The target is a helix-turn-helix domain-containing protein from Pseudomonadota.

Target sequence: MSVTHLNQVELAARWKISPRTLERWRWTGEGPAFIKIGGRVVYRLEDVEAYEANRHCSSTSDKPAVKLA

Starting minibinder sequence: SNDVVVDLKITPTVGKDTIRLDFLFNVSFEGRTLTIRETVTASKSSFEEFKRKVQAVMLSVIDQIYDKFGDNIFLDIDMDKVLNALNEIEKQL

All structures and binding effects described here are predicted by computation, not measured in a laboratory.

Problem: How does E30K+F74N+M79K, changing two loop positions and one in the binder's second helix, compare with the starting design?

Solution: Predicted binding is essentially unchanged, so the starting design remains the parent. Position 30 makes no lasting contact as either residue. Asn74 gives up the phenylalanine's packing against target Gln8 and Val9. Lys79 loses the methionine's contact with target Arg26 but stays against Trp27 and hydrogen-bonds to its backbone, while binder Gln55 loses its own bond to that backbone. Gains and losses may cancel.

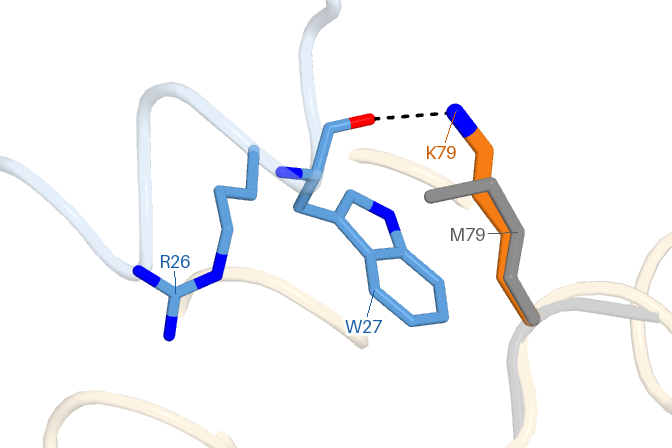
M79K near target Arg26 and Trp27, with the old binder overlaid on the new pose, the old side chain gray, the new one orange and target residues blue. Here and below, any dashes link polar atoms that lie close in one sampled model; a bond that most other predictions lack is treated as absent in the text.

Problem: What happens with D63N+D76A+M79L, spanning the first helix, a loop and the second helix?

Solution: Predicted affinity decreases, and the variant cannot be placed reliably on the target. In the parent, Asp63 forms salt bridges with target Arg20 and Arg24, Asp76 only grazes the surface, and Met79 rests against target Arg26 and Trp27. Neutralizing Asp63 is a plausible cause, but the substitutions are not separated.

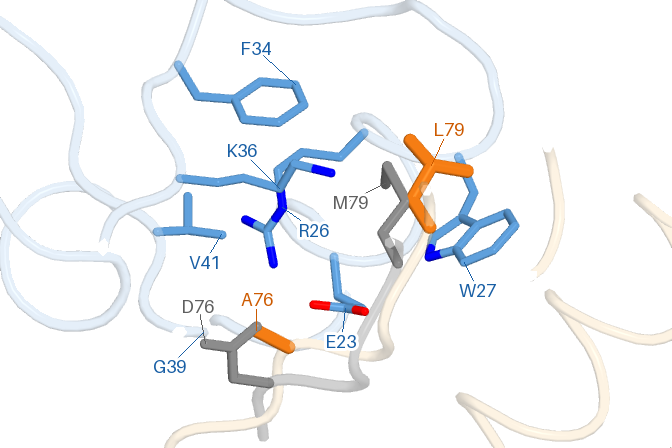
D76A and M79L with nearby target residues, including Glu23, Arg26, Trp27 and Lys36.

Problem: What does Y66L do in the first helix?

Solution: This variant is expected to be a weaker binder, and its pose is uncertain. Tyr66 hydrogen-bonds to target Gln8 and lies against Pro19 and Arg20. Leucine is hydrophobic but shorter and has no hydroxyl, so it probably cannot do both jobs.

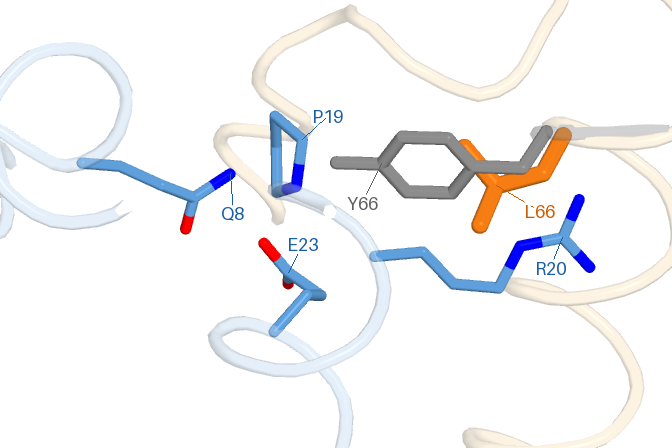
Y66L overlaid on the parent's pose, beside target Gln8, Pro19, Arg20 and Glu23.

Problem: How does I62L+I73Y+L75T, in the first helix and the following loop, fare?

Solution: Predicted binding is reduced, and no dependable complex emerges. The parent's Ile62 sits against target Glu23 and Trp27, whereas Ile73 and Leu75 make only marginal contact. Different branching at 62 could spoil the fit, though the loop substitutions could also be responsible.

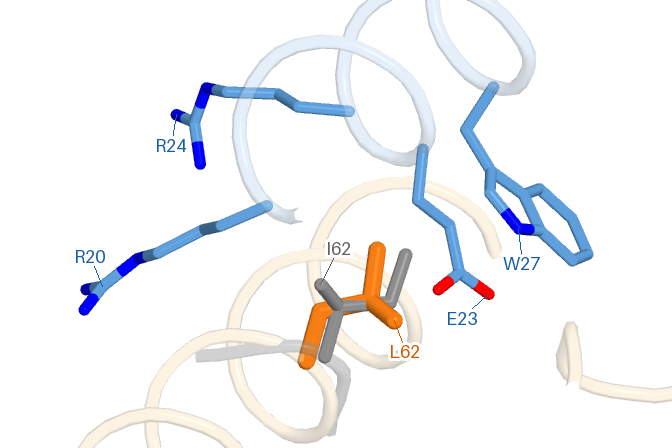
I62L among target Arg20, Glu23, Arg24 and Trp27.

Problem: What is the effect of V6L+S28E+F74N, with position 28 in a strand and the others in loops?

Solution: Predicted affinity increases, and this variant becomes the parent. Positions 6 and 28 have no persistent target contact before or after. Asn74 trades packing against target Gln8 and Val9 for a light touch on Gln8 and Arg40. Elsewhere, binder Tyr66 gains contact with target Glu23 and binder Asp71 with target Arg20, although binder Asp76 approaches the like-charged Glu23. The interface may settle differently, but no single substitution can be credited.

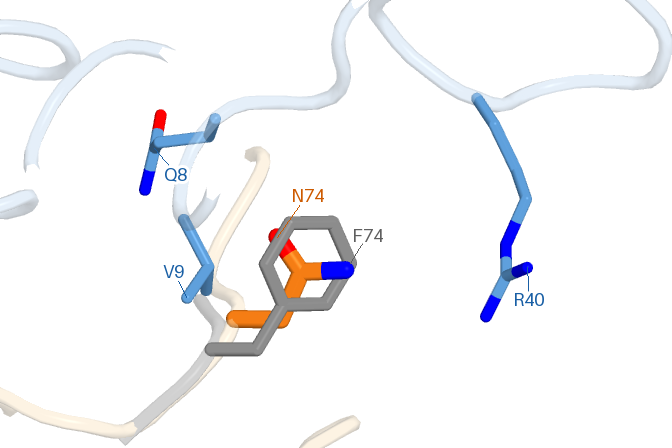
F74N near target Gln8, Val9 and Arg40.

Problem: How does the loop between the helices respond to I77D?

Solution: Predicted binding is greatly reduced, with no trustworthy pose. Ile77 leans on target Trp27 while its backbone hydrogen-bonds to target Glu23. Aspartate would remove a hydrophobic partner from the indole ring and bring negative charge near the glutamate, both likely penalties.

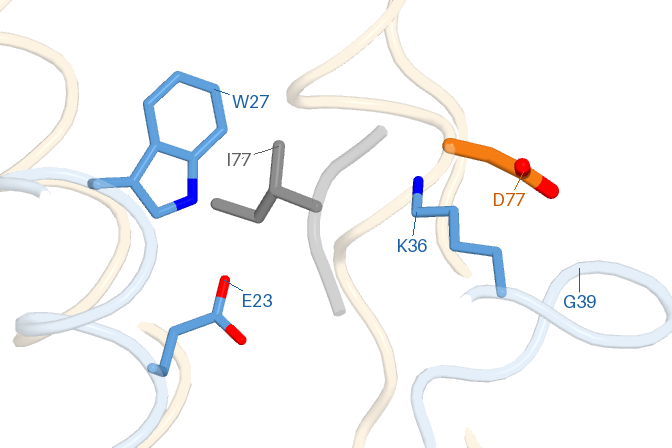
I77D overlaid on the parent's pose, with target Glu23, Trp27, Lys36 and Gly39.

Problem: Does Q64R in the first helix make a difference?

Solution: Predicted binding is about the same, and the parent stays. Neither glutamine nor arginine engages the target here, so the added charge apparently has nothing to act on.

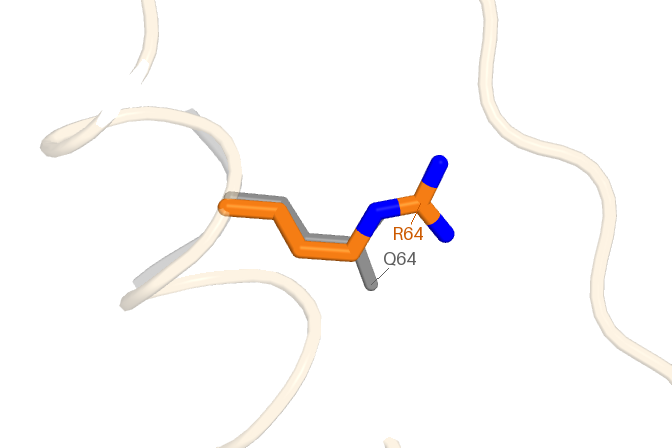
Q64R, with no target residue close enough to draw.

Problem: What follows from D67E, also in the first helix?

Solution: The substitution is computed to be unfavorable. Both acids form a salt bridge with target Arg20, so the contacts do not explain the loss. Glutamate's extra methylene may make the pairing less well aligned or more costly to hold still.

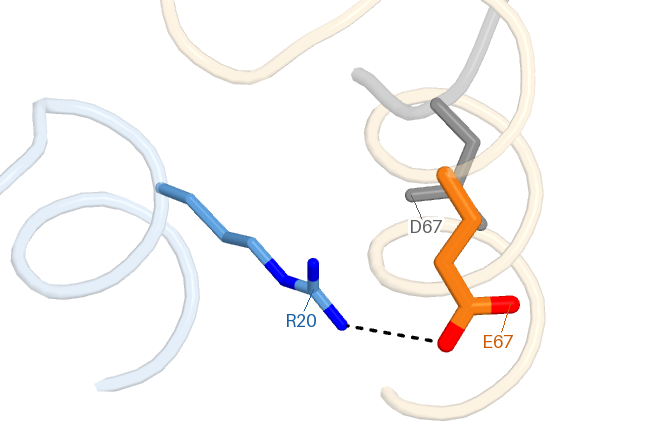
D67E beside target Arg20.

Problem: What does M79K do alone, on the current parent?

Solution: Predicted binding is improved, making this the new parent. Lys79 gives up the methionine's contact with target Arg26, keeps packing against Trp27 and hydrogen-bonds to its backbone. Lysine seems suited to this because it carries a donor at the end of a long hydrocarbon stem.

Binder Gln55 again loses its bond to that backbone, but binder Tyr66 gains a hydrogen bond to target Glu23, the binder's Ile73 backbone gains one to target Gln8, and binder Asn2 reaches target Val9. The first variant also contained M79K without a net gain, so the benefit may depend on the accompanying residues.

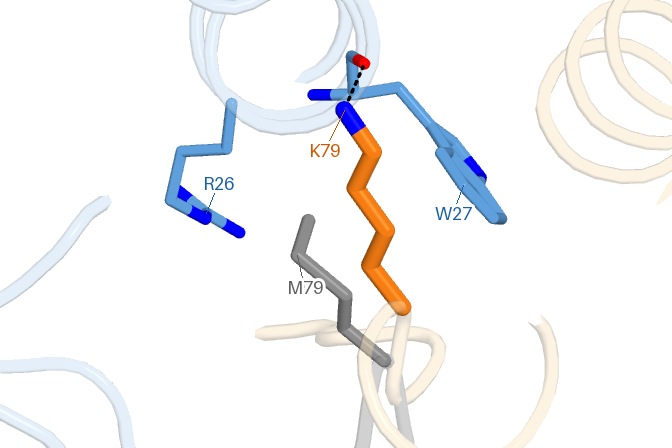
M79K beside target Arg26 and Trp27.

Problem: How does the loop substitution G15S affect the design?

Solution: Predicted affinity holds roughly level, and the substitution is not kept. Neither residue has a stable target contact, and the loop appears to tolerate a small side chain.

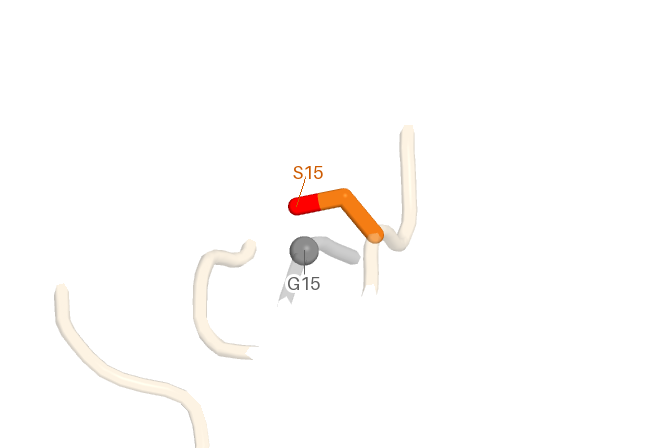
G15S, with no target residue within drawing range.

Problem: What comes of D3G+Y66D+D78N, in two loops and the first helix?

Solution: The variant is expected to be a much weaker binder, and its placement is unreliable. The parent's Asp3 only brushes target Arg40, but Asp78 forms a salt bridge with target Lys36, and Tyr66 bonds to target Gln8 and Glu23 while covering Pro19 and Arg20. A short acid at 66 would lose that coverage and could repel Glu23. This agrees with Y66L, although the other substitutions may contribute.

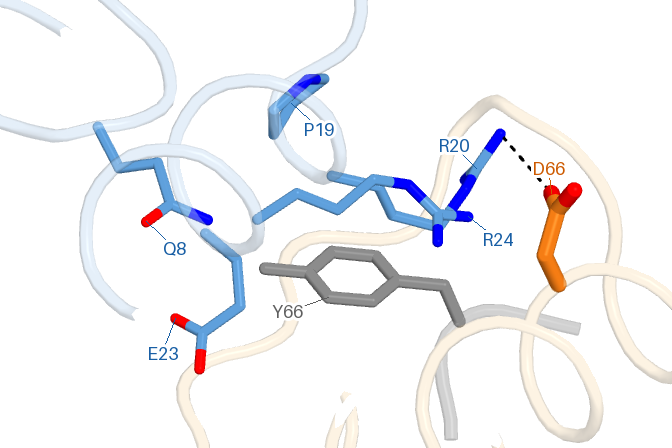
Y66D among target Gln8, Pro19, Arg20, Glu23 and Arg24.

Problem: What is the result of D63Y in the first helix?

Solution: Predicted affinity decreases sharply, leaving no convincing bound arrangement. Asp63 pairs with target Arg20 and Arg24. A neutral, bulky tyrosine cannot make those salt bridges and may crowd the arginines.

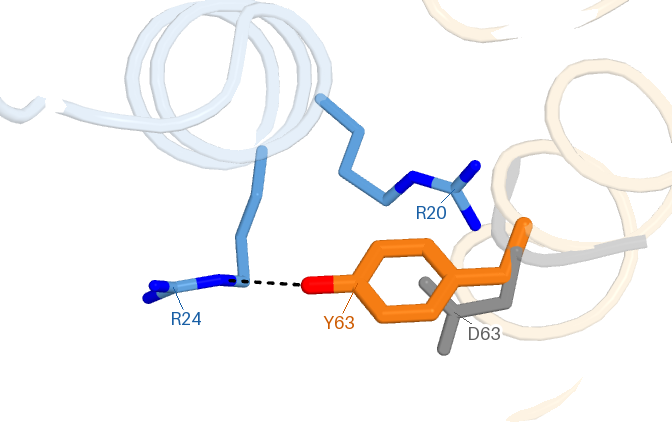
D63Y beside target Arg20 and Arg24.

Problem: How does V82L in the second helix compare with the parent?

Solution: It is computed to be strongly unfavorable. Leucine contacts target Trp27 just as valine does, but more distant interactions disappear: binder Asn2 with target Val9, binder Tyr66 with target Pro19, and the hydrogen bond from binder Asp71 to target Ser18. The larger side chain may shift how the whole binder sits.

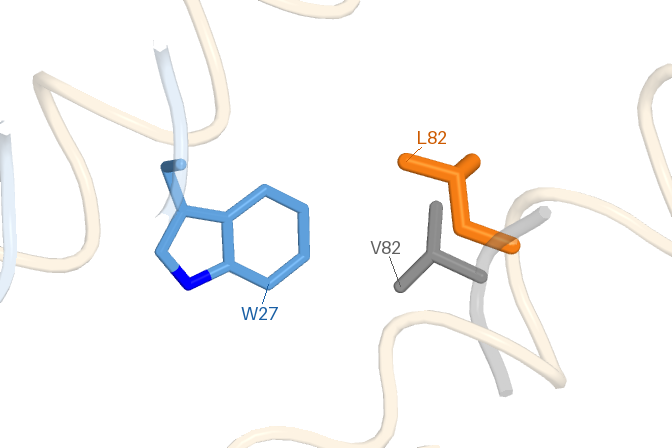
V82L beside target Trp27.

Problem: What happens with D3A+L59F+D63N, one substitution near the N-terminus and two in the first helix?

Solution: Predicted binding is reduced by a wide margin. Ala3 loses a faint contact with target Arg40. Phe59 stays against target Arg24 but meets Trp27 instead of Thr28, and binder Ile62 loses Trp27, perhaps displaced by the ring. Asn63 only skims target Arg20 and Arg24, without salt bridges, and binder Asp71 loses its bond to target Ser18. Blame cannot be apportioned, but every variant lacking the acid at 63 has fared worse in the predictions.

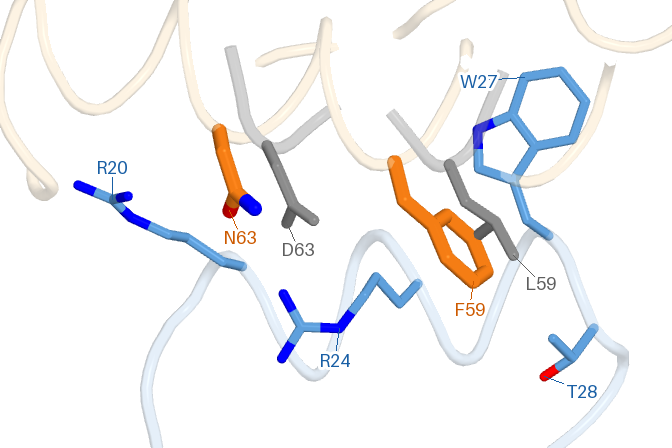
L59F and D63N with target Arg20, Arg24, Trp27 and Thr28.

Problem: What does F69L do toward the end of the first helix?

Solution: The variant is expected to be a stronger binder and takes over as parent. Neither residue maintains contact with the target, and the only interface change is that binder Asp71 stops packing against target Ser18. The contacts leave the gain unexplained, though better packing within the binder is one possibility.

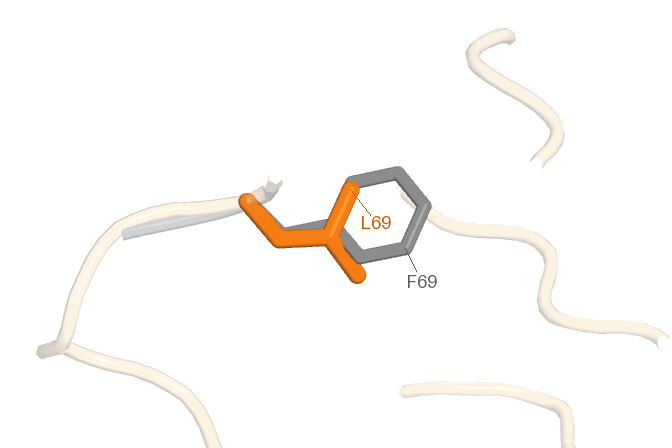
F69L, with no target residue near enough to show.

Problem: What does the loop substitution E30K do by itself?

Solution: Predicted binding is effectively unchanged, so Glu30 stays. Neither side chain holds a target contact, which probably explains why reversing the charge matters so little.

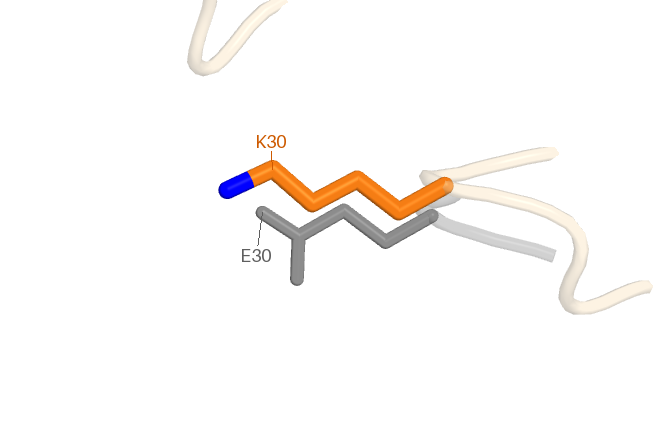
E30K, with no target residue close enough to appear.

Problem: How does D3Y+V5P+M58I, in the N-terminal loop and first helix, fare?

Solution: The combination is computed to be favorable and is carried forward. Tyr3 rests against target Arg40, which aspartate only brushed, and an aromatic face can suit arginine's flat guanidinium group. Position 5 remains without target contact, and Ile58 keeps the methionine's packing against target Trp27. Target Arg24 gains a hydrogen bond with the binder's Leu59 backbone and contact with binder Ile62, while binder Asn2 leaves target Val9. Which substitution supplies the gain is unresolved.

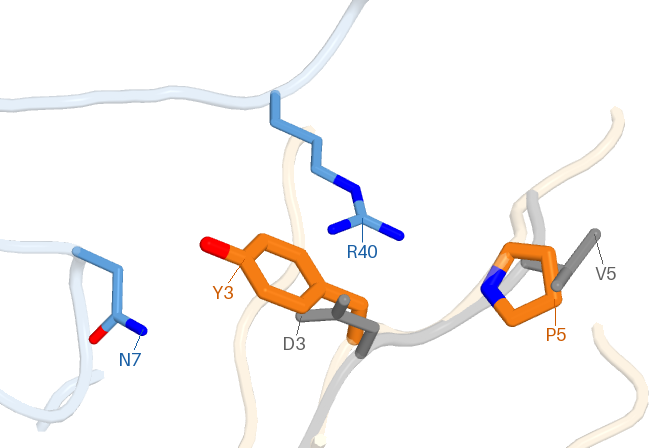
D3Y and V5P near target Asn7 and Arg40.

Problem: What is the effect of Y66W in the first helix?

Solution: Predicted affinity decreases steeply. Tryptophan still covers target Pro19, Arg20 and Glu23 but loses tyrosine's hydrogen bonds to Gln8 and Glu23. Binder Asp71 also loses its salt bridge with target Arg20, binder Leu75 leaves target Glu23, and the backbone bond to target Gln8 moves from binder Ile73 to Leu75. Together with the leucine and aspartate variants, this suggests the site needs both tyrosine's shape and its hydroxyl.

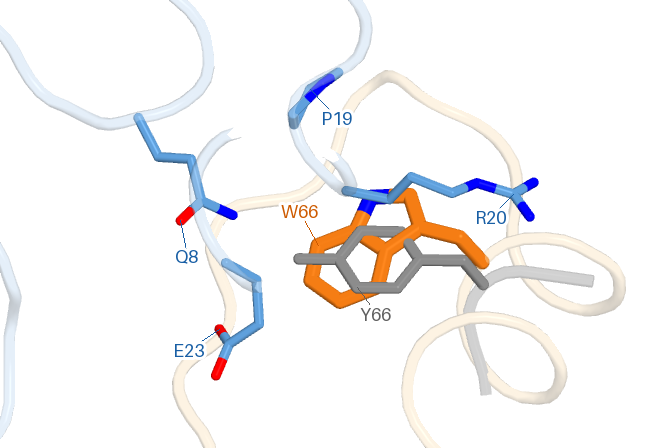
Y66W among target Gln8, Pro19, Arg20 and Glu23.

Problem: What does Y3R do in the N-terminal loop?

Solution: Predicted binding is reduced, and Tyr3 is retained. Arg3 still lies against target Arg40 and adds a hydrogen bond to the backbone of target Gly39, but it brings two positive charges together. Repulsion probably outweighs the new bond.

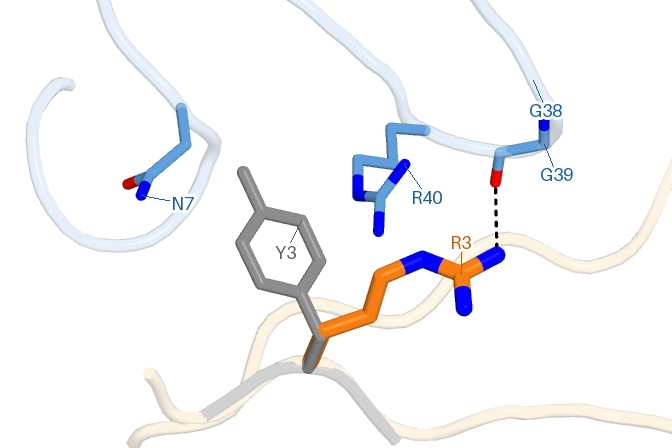
Y3R near target Asn7, Gly38, Gly39 and Arg40.

The best design overall carries D3Y+V5P+V6L+S28E+M58I+F69L+F74N+M79K. It is expected to be a far stronger binder than the starting design, and its interface is modelled with confidence.

Final sequence: SNYVPLDLKITPTVGKDTIRLDFLFNVEFEGRTLTIRETVTASKSSFEEFKRKVQAVILSVIDQIYDKLGDNINLDIDKDKVLNALNEIEKQL

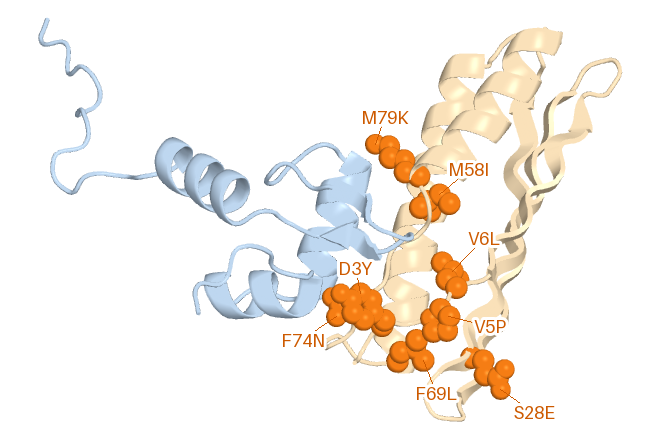
The final complex, with the target pale blue, the binder pale orange and side chains that differ from the start shown as orange spheres.

The predictions favor a close hydrophobic fit around target Trp27, supplied by binder Ile58, Ile62, Ile77 and Val82, with Leu59 alongside against target Arg24 and Thr28. Lysine at binder position 79 adds both packing and a bond to the Trp27 backbone. Target Arg20 and Arg24 are best met by acids: binder Asp63 pairs with both, and Asp67 and Asp71 with Arg20. Binder position 66 favors tyrosine, which covers target Pro19 and Arg20 while bonding to Gln8 and Glu23.

The binder's loops complete the modelled interface. Asn74 bonds to the backbone of target Gln8 and Val9 in the final complex, binder Asp76 pairs with target Arg26 and Lys36, and binder Asp78 also pairs with Lys36, though none of these positions is tested alone. Against target Arg40, neutral tyrosine at binder position 3 is preferred to arginine.

The predictions argue against removing the charge at binder position 63, replacing Tyr66, putting an acid at 77, or adding even one methylene at 67 or 82. The substitutions tried alone at 15, 30 and 64 make little difference, whereas F69L shows that a residue without direct target contact can still influence predicted affinity.